# Varying a nanobody against a bacterial plasmid stabilization protein

The target, a bacterial plasmid stabilization protein: MKAVVFQEDAETEMLEAAAYYEAQQDDLGRRFLAAVQDAINRILLNPSLYPVVEFDVQRCLTKIFPFGVLFRNRPDKIEVIAVMHLHRDPNYWQERRG

The starting nanobody: QVQLVESGGGLVQPGGSLRLSCAASGFPFKILGMNWVRQPPGKGLEWVSAINQLGDKTYYADSVEGRFTIIRDNDKKMVYLQMTSLKTEDTAVYYCARVRIINLPPSADYIKPEGQGTQVTVSS

Co-folded model of the target and the binder:
């Protein structure tokens, strides 16, 4: 199976979001991480299902939480470049394309 | 901010036992799984063990299964690695690390040590 690799910025923002949710309500941070895991599992099952948002970057939406997992489908791995809140400026992750 | 402090390493003879500890702070410990990884002398990182958030599912590399036990205490924000039947091949710096939420068992290639580690030396 393909490995999944988070860019450092994507991992950081995911963990910060999880900490934010856990501070709002006990167990909510864990549920957020489970929703990200569910999105990653759906990507792994069939990455071609998800819309391209720019060039080689696709987006899979989490369920329940207002987040998108932005990823590239590489031959040997799924590369997660952002775990993005949907109300954020859609261009902030473009520096990470490098 | 986020801090993981490993301890409990030392010099031990083959067949001996050690218990490693990892003290966590600066993040909501109970919502994350935890790993142990190690770096043998002159080599890259090697994944050792993982434990889920609740502590009810544990995972081990083939090389340590049956000899090592991973345990967590969410109230004390601690992870432990109980090591028995130690071999010279177990000589390494051991680190704990937060679990990425996918790919179990995790690959050491994608795990970033966050603390200073604790040295385990198994020698006659």
């Amino acid at each position: 199976m393909k490995a999944v690799v988070f860019q450092e910025d994507a991992e950081t923002e995911m963990l910060e979001a999880a900490a934010y949710y856990e501070a709002q309500q006990d167990d909510l941070g864990r549920r957020f991480l489970a929703a990200v895991q569910d999105a990653i599992n759906r990507i792994l099952l069939n990455p071609s299902l998800y819309p391209v948002v720019e060039f080689d970057v696709q987006r899979c939406l989490t369920k329940i939480f207002p987040f998108g997992v932005l990823f590239r489908n590489r031959p040997d791995k799924i590369e997660v470049i952002a775990v993005m809140h949907l109300h954020r400026d859609p261009n902030y992750w473009q520096e990470r394309r490098g | 901010q986020v801090q993981l402090v490993e301890s409990g390493g030392g010099l031990v003879q083959p067949g001996g036992s050690l218990r490693l500890s990892c003290a966590a702070s600066g993040f909501p410990f109970k919502i994350l799984g935890m790993n142990w990884v190690r770096q043998p002398p002159g080599k890259g990182l090697e994944w050792v063990s993982a434990i889920n958030q609740l502590g009810d599912k544990t995972y081990y590399a083939d090389s340590v299964e049956g000899r090592f036990t991973i345990i967590r205490d969410n109230d004390k924000k601690m992870v432990y690695l109980q090591m028995t039947s130690l071999k010279t091949e177990d000589t390494a710096v051991y680190y704990c690390a937060r679990v990425r939420i996918i790919n179990l068992p995790p690959s050491a290639d994608y795990i970033k040590p966050e603390g200073q580690g604790t040295q385990v030396t198994v020698s006659s």

The site was mostly helical. Its nonpolar residues included the target's Met14, Leu15, Ala18, Leu33 and Ile40, interspersed with the charged Glu11, Glu22, Asp26 and Arg30 and the polar Gln37. A target strand added Val4, Val5 and Phe6.

All structures and binding outcomes here were computed, and none was measured. Each design was made from the best one so far, called the baseline, and compared with it. Numbering is sequential along each chain and follows no antibody scheme.

## 1. Positions 28 and 102

Changing proline 28 to threonine and isoleucine 102 to leucine left predicted binding about the same. Pro28 had rested against the target's Ala19 and Glu22, which Thr28 only grazed, while Leu102 kept a backbone hydrogen bond to target Gln37. Contacts with the target's Leu15 and Glu8 also disappeared, at no evident net cost. The starting design remained the baseline.

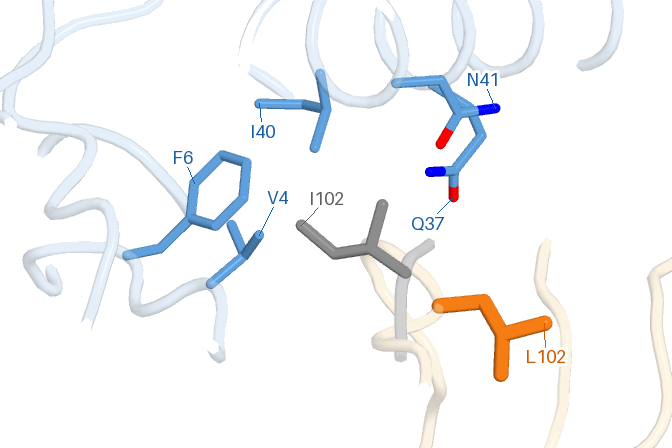
Isoleucine 102 (old side chain, gray) to leucine (new, orange), with target residues including Gln37 and Ile40 in blue. Here and below, any dashes link polar atoms that lie close in one sampled model; the text counts only contacts that most of the models share.

## 2. Positions 100 and 110

With arginine 100 to aspartate and tyrosine 110 to phenylalanine, the nanobody was predicted to bind far worse. Arg100 had formed a salt bridge with target Glu11, and Tyr110 had lain against target Ala3 and Val5. The variant could not be placed reliably, so repulsion between the new aspartate and that glutamate was only a plausible explanation. Both edits were dropped.

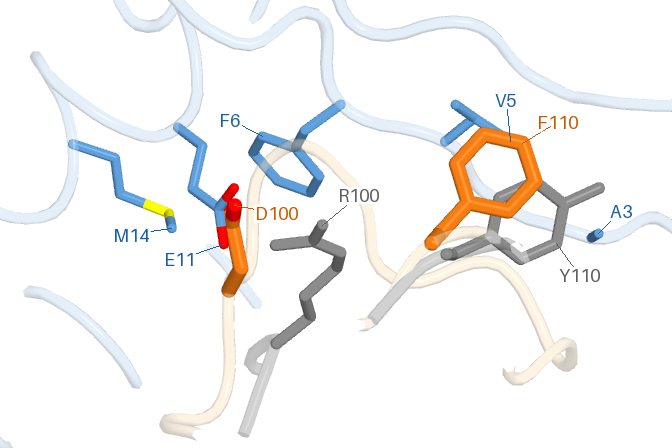
Arginine 100 to aspartate and tyrosine 110 to phenylalanine, overlaid on the baseline pose near target Ala3, Val5 and Glu11.

## 3. Position 53

The glutamine 53 to glutamate design was predicted to bind better. Gln53 had hardly reached the target's Arg30, whereas Glu53 settled against it, probably drawn by the opposite charge. This design became the baseline.

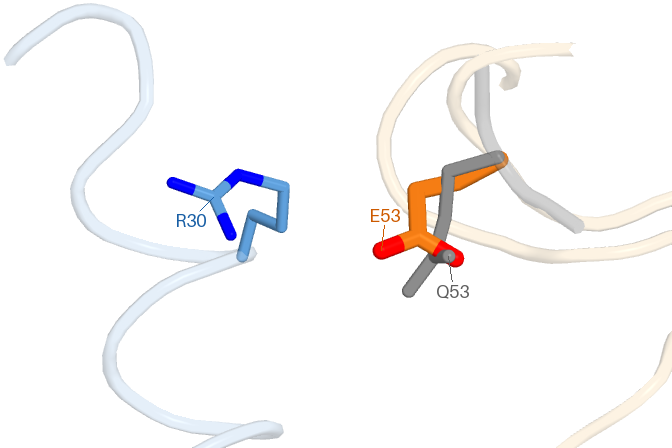
Glutamine 53 to glutamate, beside target Arg30.

## 4. Position 100

Arginine 100 to leucine improved predicted binding and was kept. Leucine gave up the salt bridge to target Glu11, but still touched that residue and Leu15, and added the target's Met14. Covering this nonpolar patch was apparently worth more than the charge pair.

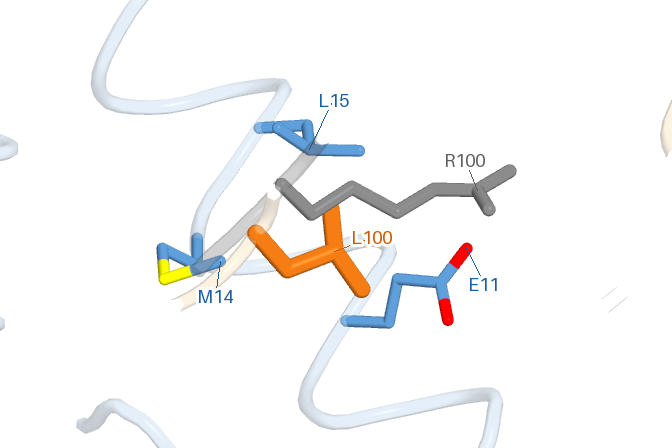
Arginine 100 to leucine, with target Glu11, Met14 and Leu15.

## 5. Positions 110 and 112

Pairing tyrosine 110 to lysine with lysine 112 to valine gave a design predicted to bind worse. Lys110 held on to the target's Val5 but lost Ala3, and Val112 lacked the old lysine's faint contact with target Glu8 and Glu11. Either the missing ring or the charge removed near those glutamates could have mattered. Neither edit was kept.

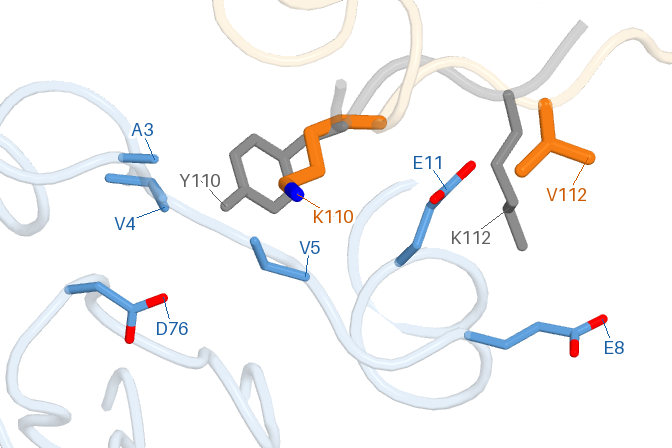
Tyrosine 110 to lysine and lysine 112 to valine, with target Ala3, Val5, Glu8 and Glu11.

## 6. Positions 102 and 107

A design carrying isoleucine 102 to phenylalanine and serine 107 to aspartate was predicted to bind better, and both edits went forward. The contacts did not explain why. Position 102 kept its backbone hydrogen bond to target Gln37, position 107 had no stable partner before or after, and the nanobody's Tyr110 lost touch with target Ala3.

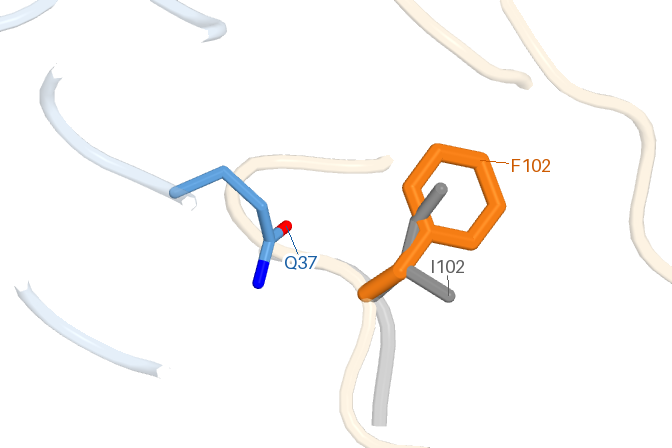
Isoleucine 102 to phenylalanine, beside target Gln37.

## 7. Position 103

Asparagine 103 to valine made little difference to predicted binding. Both side chains sat against the target's Val4. Although the nanobody's Ile101 picked up target Met14, the baseline stayed as it was.

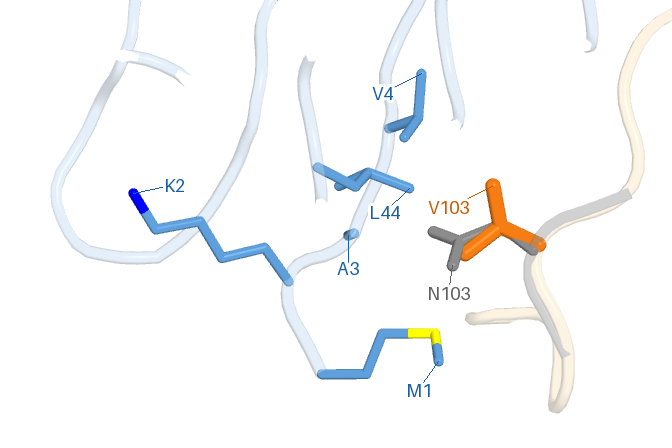
Asparagine 103 to valine, with target residues including Val4 and Leu44.

## 8. Positions 98 and 101

After arginine 98 to glutamate and isoleucine 101 to methionine, predicted binding was far worse. Arg98 had only brushed target Leu15, but Glu98 brought a negative charge close to target Glu11. Ile101 had nestled among the target's Phe6, Val36, Gln37 and Ile40, while Met101 merely skimmed Gln37. Repulsion and lost packing were both plausible causes, and the pair was discarded.

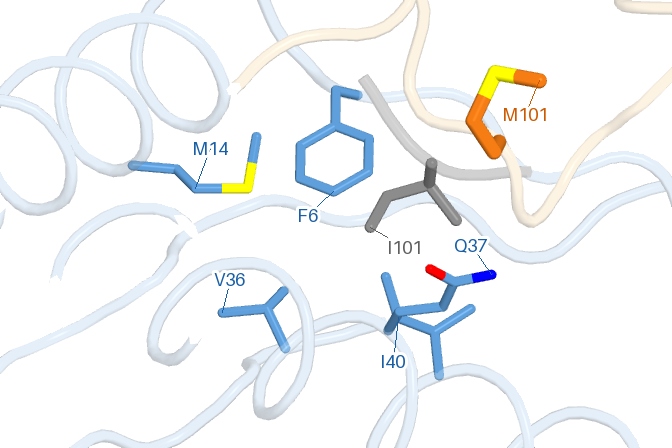
Isoleucine 101 to methionine, with target Phe6, Met14, Val36, Gln37 and Ile40.

## 9. Positions 103 and 110

Combining asparagine 103 to tryptophan with tyrosine 110 to methionine produced a design predicted to bind worse, so it was set aside. Trp103 extended beyond the target's Val4 to Ile40 and Leu44, and Met110 touched target Val4 as well as Val5. The wider contacts did not account for the decline: touching more of a target need not mean fitting it better.

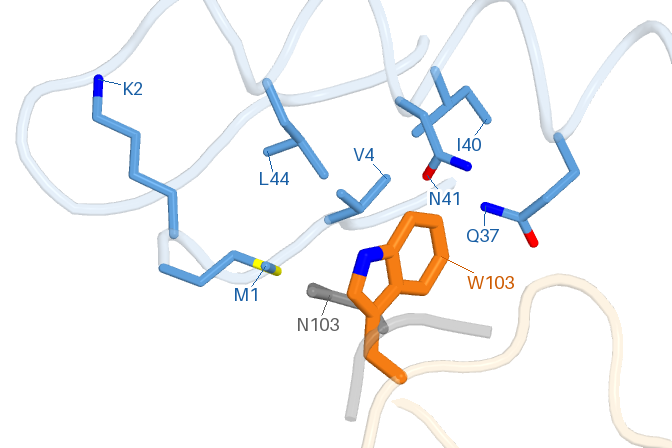
Asparagine 103 to tryptophan, with target residues including Val4, Ile40 and Leu44.

## 10. Position 100

Reverting leucine 100 to arginine weakened predicted binding. The salt bridge to target Glu11 returned, but contact with the target's Met14 and Leu15 went, and the nanobody's Asn103 slipped off target Val4. As in design 4, nonpolar contact seemed to suit this spot better, and leucine stayed.

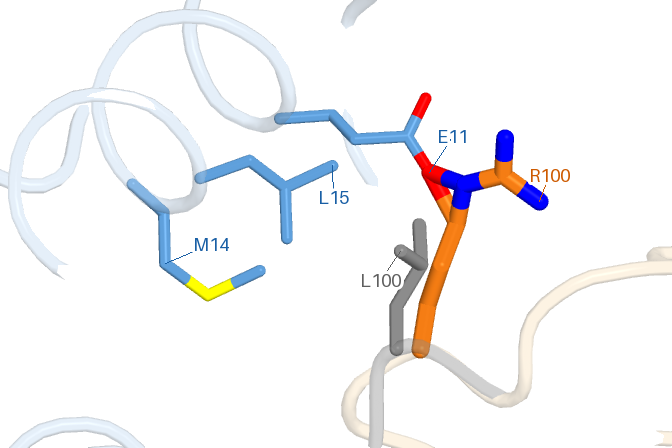
Leucine 100 to arginine, with target Glu11, Met14 and Leu15.

## 11. Positions 28 and 103

With proline 28 to isoleucine and asparagine 103 to isoleucine, the nanobody was predicted to bind better. Ile28 reached target Glu22 in addition to Ala19, and Ile103 stayed on target Val4. Elsewhere, the nanobody's Leu54 gained target Arg30 and its Ile101 gained target Met14, while its Leu100 left target Glu11. A snugger overall fit may have helped, though neither edit could be credited alone. Both entered the baseline.

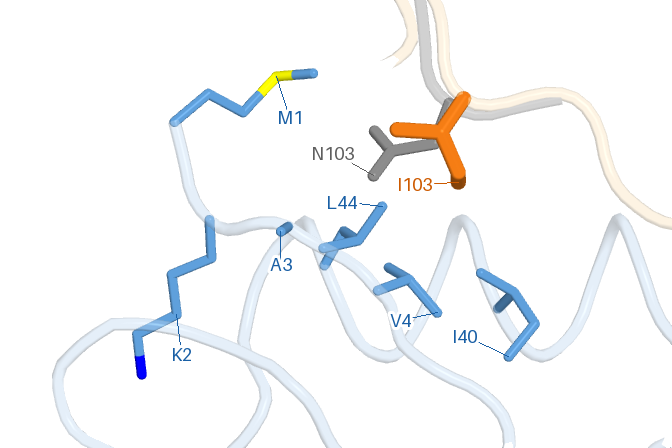
Asparagine 103 to isoleucine, with target residues including Val4, Ile40 and Leu44.

## 12. Position 102

The phenylalanine 102 to proline design was predicted to bind far worse and was dropped. Proline touched the target's Gln37, but the backbone hydrogen bond was gone. Proline has no backbone NH to donate and restricts the shape of a loop, and either property could have hurt here.

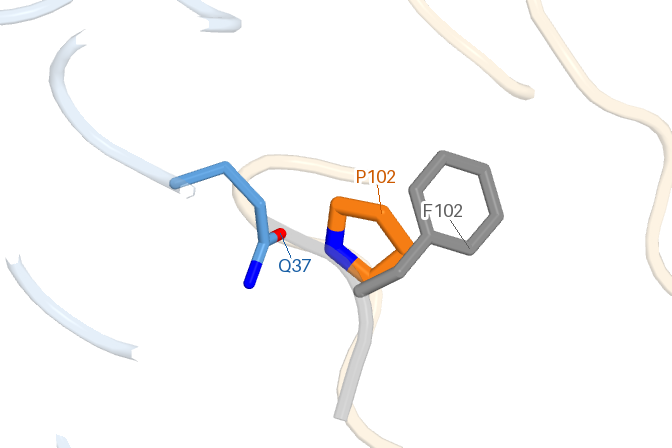
Phenylalanine 102 to proline, beside target Gln37.

## 13. Position 57

Switching lysine 57 to glutamate left predicted binding essentially unchanged. Neither side chain made lasting contact with the target, which probably explained why a charge reversal was tolerated. The baseline kept its lysine.

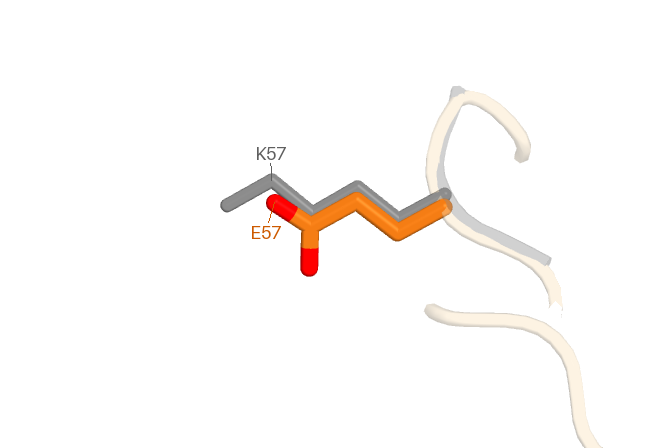
Lysine 57 to glutamate, with no target residue close enough to draw.

## 14. Positions 30 and 102

Together, lysine 30 to arginine and phenylalanine 102 to proline made predicted binding far worse, and neither was retained. Arg30 preserved the salt bridges to target Glu22 and Asp26, though the nanobody's Leu54 lost target Arg30 and its Leu100 lost target Met14. Design 12 made proline the likelier cause. This time, however, the modelled backbone hydrogen bond to target Gln37 survived, suggesting that proline's cost went beyond that bond, perhaps to loop shape.

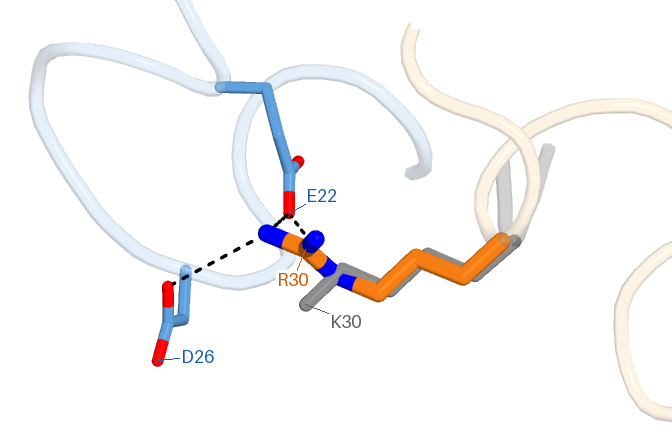
Lysine 30 to arginine, with target Glu22 and Asp26.

## 15. Positions 101 and 102

A design with isoleucine 101 to proline and phenylalanine 102 to leucine was predicted to bind worse. Pro101 touched the same target residues as isoleucine, and Leu102 kept the bond to target Gln37, so the contacts offered no clear reason. Proline may have strained the loop, or the phenylalanine may have been missed. The baseline stood.

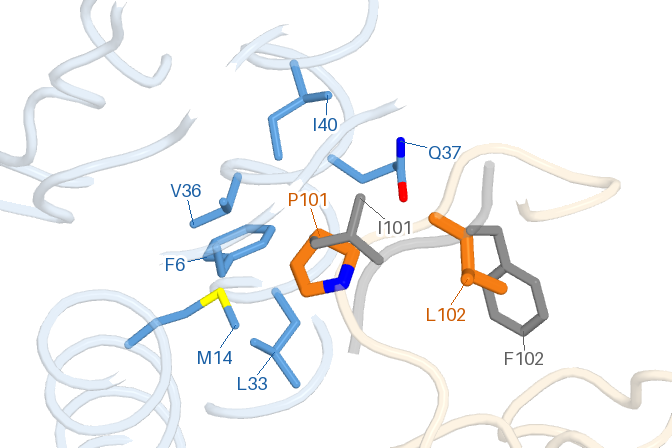
Isoleucine 101 to proline and phenylalanine 102 to leucine, with target residues including Phe6, Met14 and Gln37.

## 16. Positions 102 and 104

Phenylalanine 102 to serine plus leucine 104 to asparagine lowered predicted binding, and both were left behind. The backbone bond to target Gln37 persisted, and position 104 remained at the fringe of target Met1. The nanobody's Ile101 lost target Met14, hinting that the polar replacements had shifted the loop.

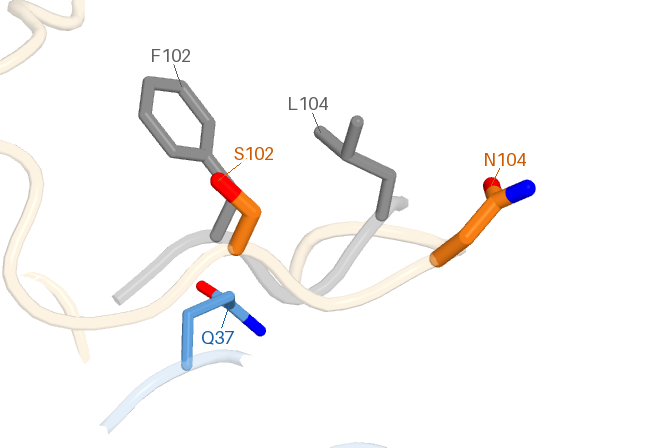
Phenylalanine 102 to serine and leucine 104 to asparagine, with target Gln37.

## 17. Positions 28 and 31

Changing isoleucine 28 to phenylalanine and isoleucine 31 to serine gave a design predicted to bind far worse. Phe28 still met target Ala19 and Glu22. Ile31, however, had spanned the target's Ala18, Glu22, Gly29, Arg30 and Leu33, of which Ser31 reached only Arg30. The nanobody's Lys30 also lost its salt bridge to target Glu22. The small, polar serine was the likelier cause, although it was not tested alone. Neither edit was adopted.

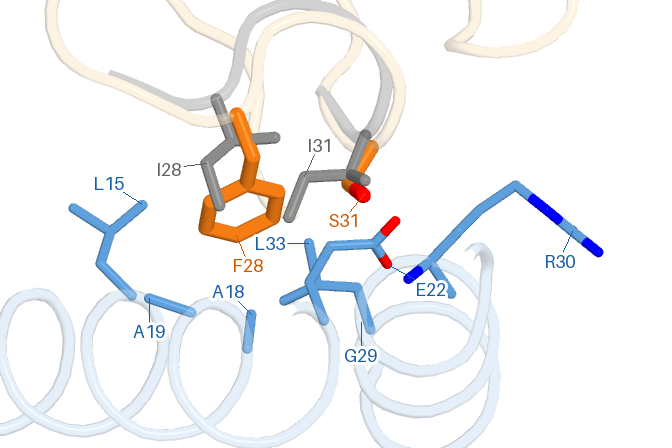
Isoleucine 28 to phenylalanine and isoleucine 31 to serine, with target residues including Ala18, Glu22, Arg30 and Leu33.

## The final design

The best of the series was design 11: QVQLVESGGGLVQPGGSLRLSCAASGFIFKILGMNWVRQPPGKGLEWVSAINELGDKTYYADSVEGRFTIIRDNDKKMVYLQMTSLKTEDTAVYYCARVLIFILPPDADYIKPEGQGTQVTVSS

It carried Ile28, Glu53, Leu100, Phe102, Ile103 and Asp107 in place of the starting residues. It was predicted to bind far better than the start, with a confidently modelled interface.

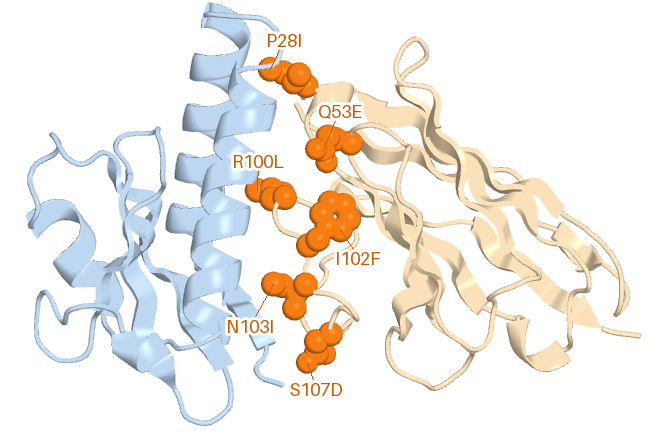
The final complex, with the target pale blue, the nanobody pale orange and side chains that differ from the start as orange spheres.

## What this target wants from a binder

The predictions favored branched, nonpolar side chains against the helices. The binder's Ile31 lay by target Ala18 and Leu33, its Leu100 covered target Met14 and Leu15, and its Ile101 sat among target Phe6, Met14, Val36 and Ile40. The evidence was cleanest at position 100, where leucine beat arginine in both directions. Around these, the binder's Ile28, Ile103 and Tyr110 covered target Ala19, Val4 and Val5 respectively, though their individual contributions were not isolated.

The favored polar contacts were a glutamate at binder position 53 opposite target Arg30, a positive side chain at 30 facing target Glu22 and Asp26, and a backbone hydrogen bond from 102, phenylalanine in the best design, to target Gln37.

The predictions argued most clearly against proline at binder position 102. With less certainty, because the edits came in pairs, they also disfavored acidic residues at 98 or 100 near target Glu11, a small polar residue at 31, and methionine or proline at 101.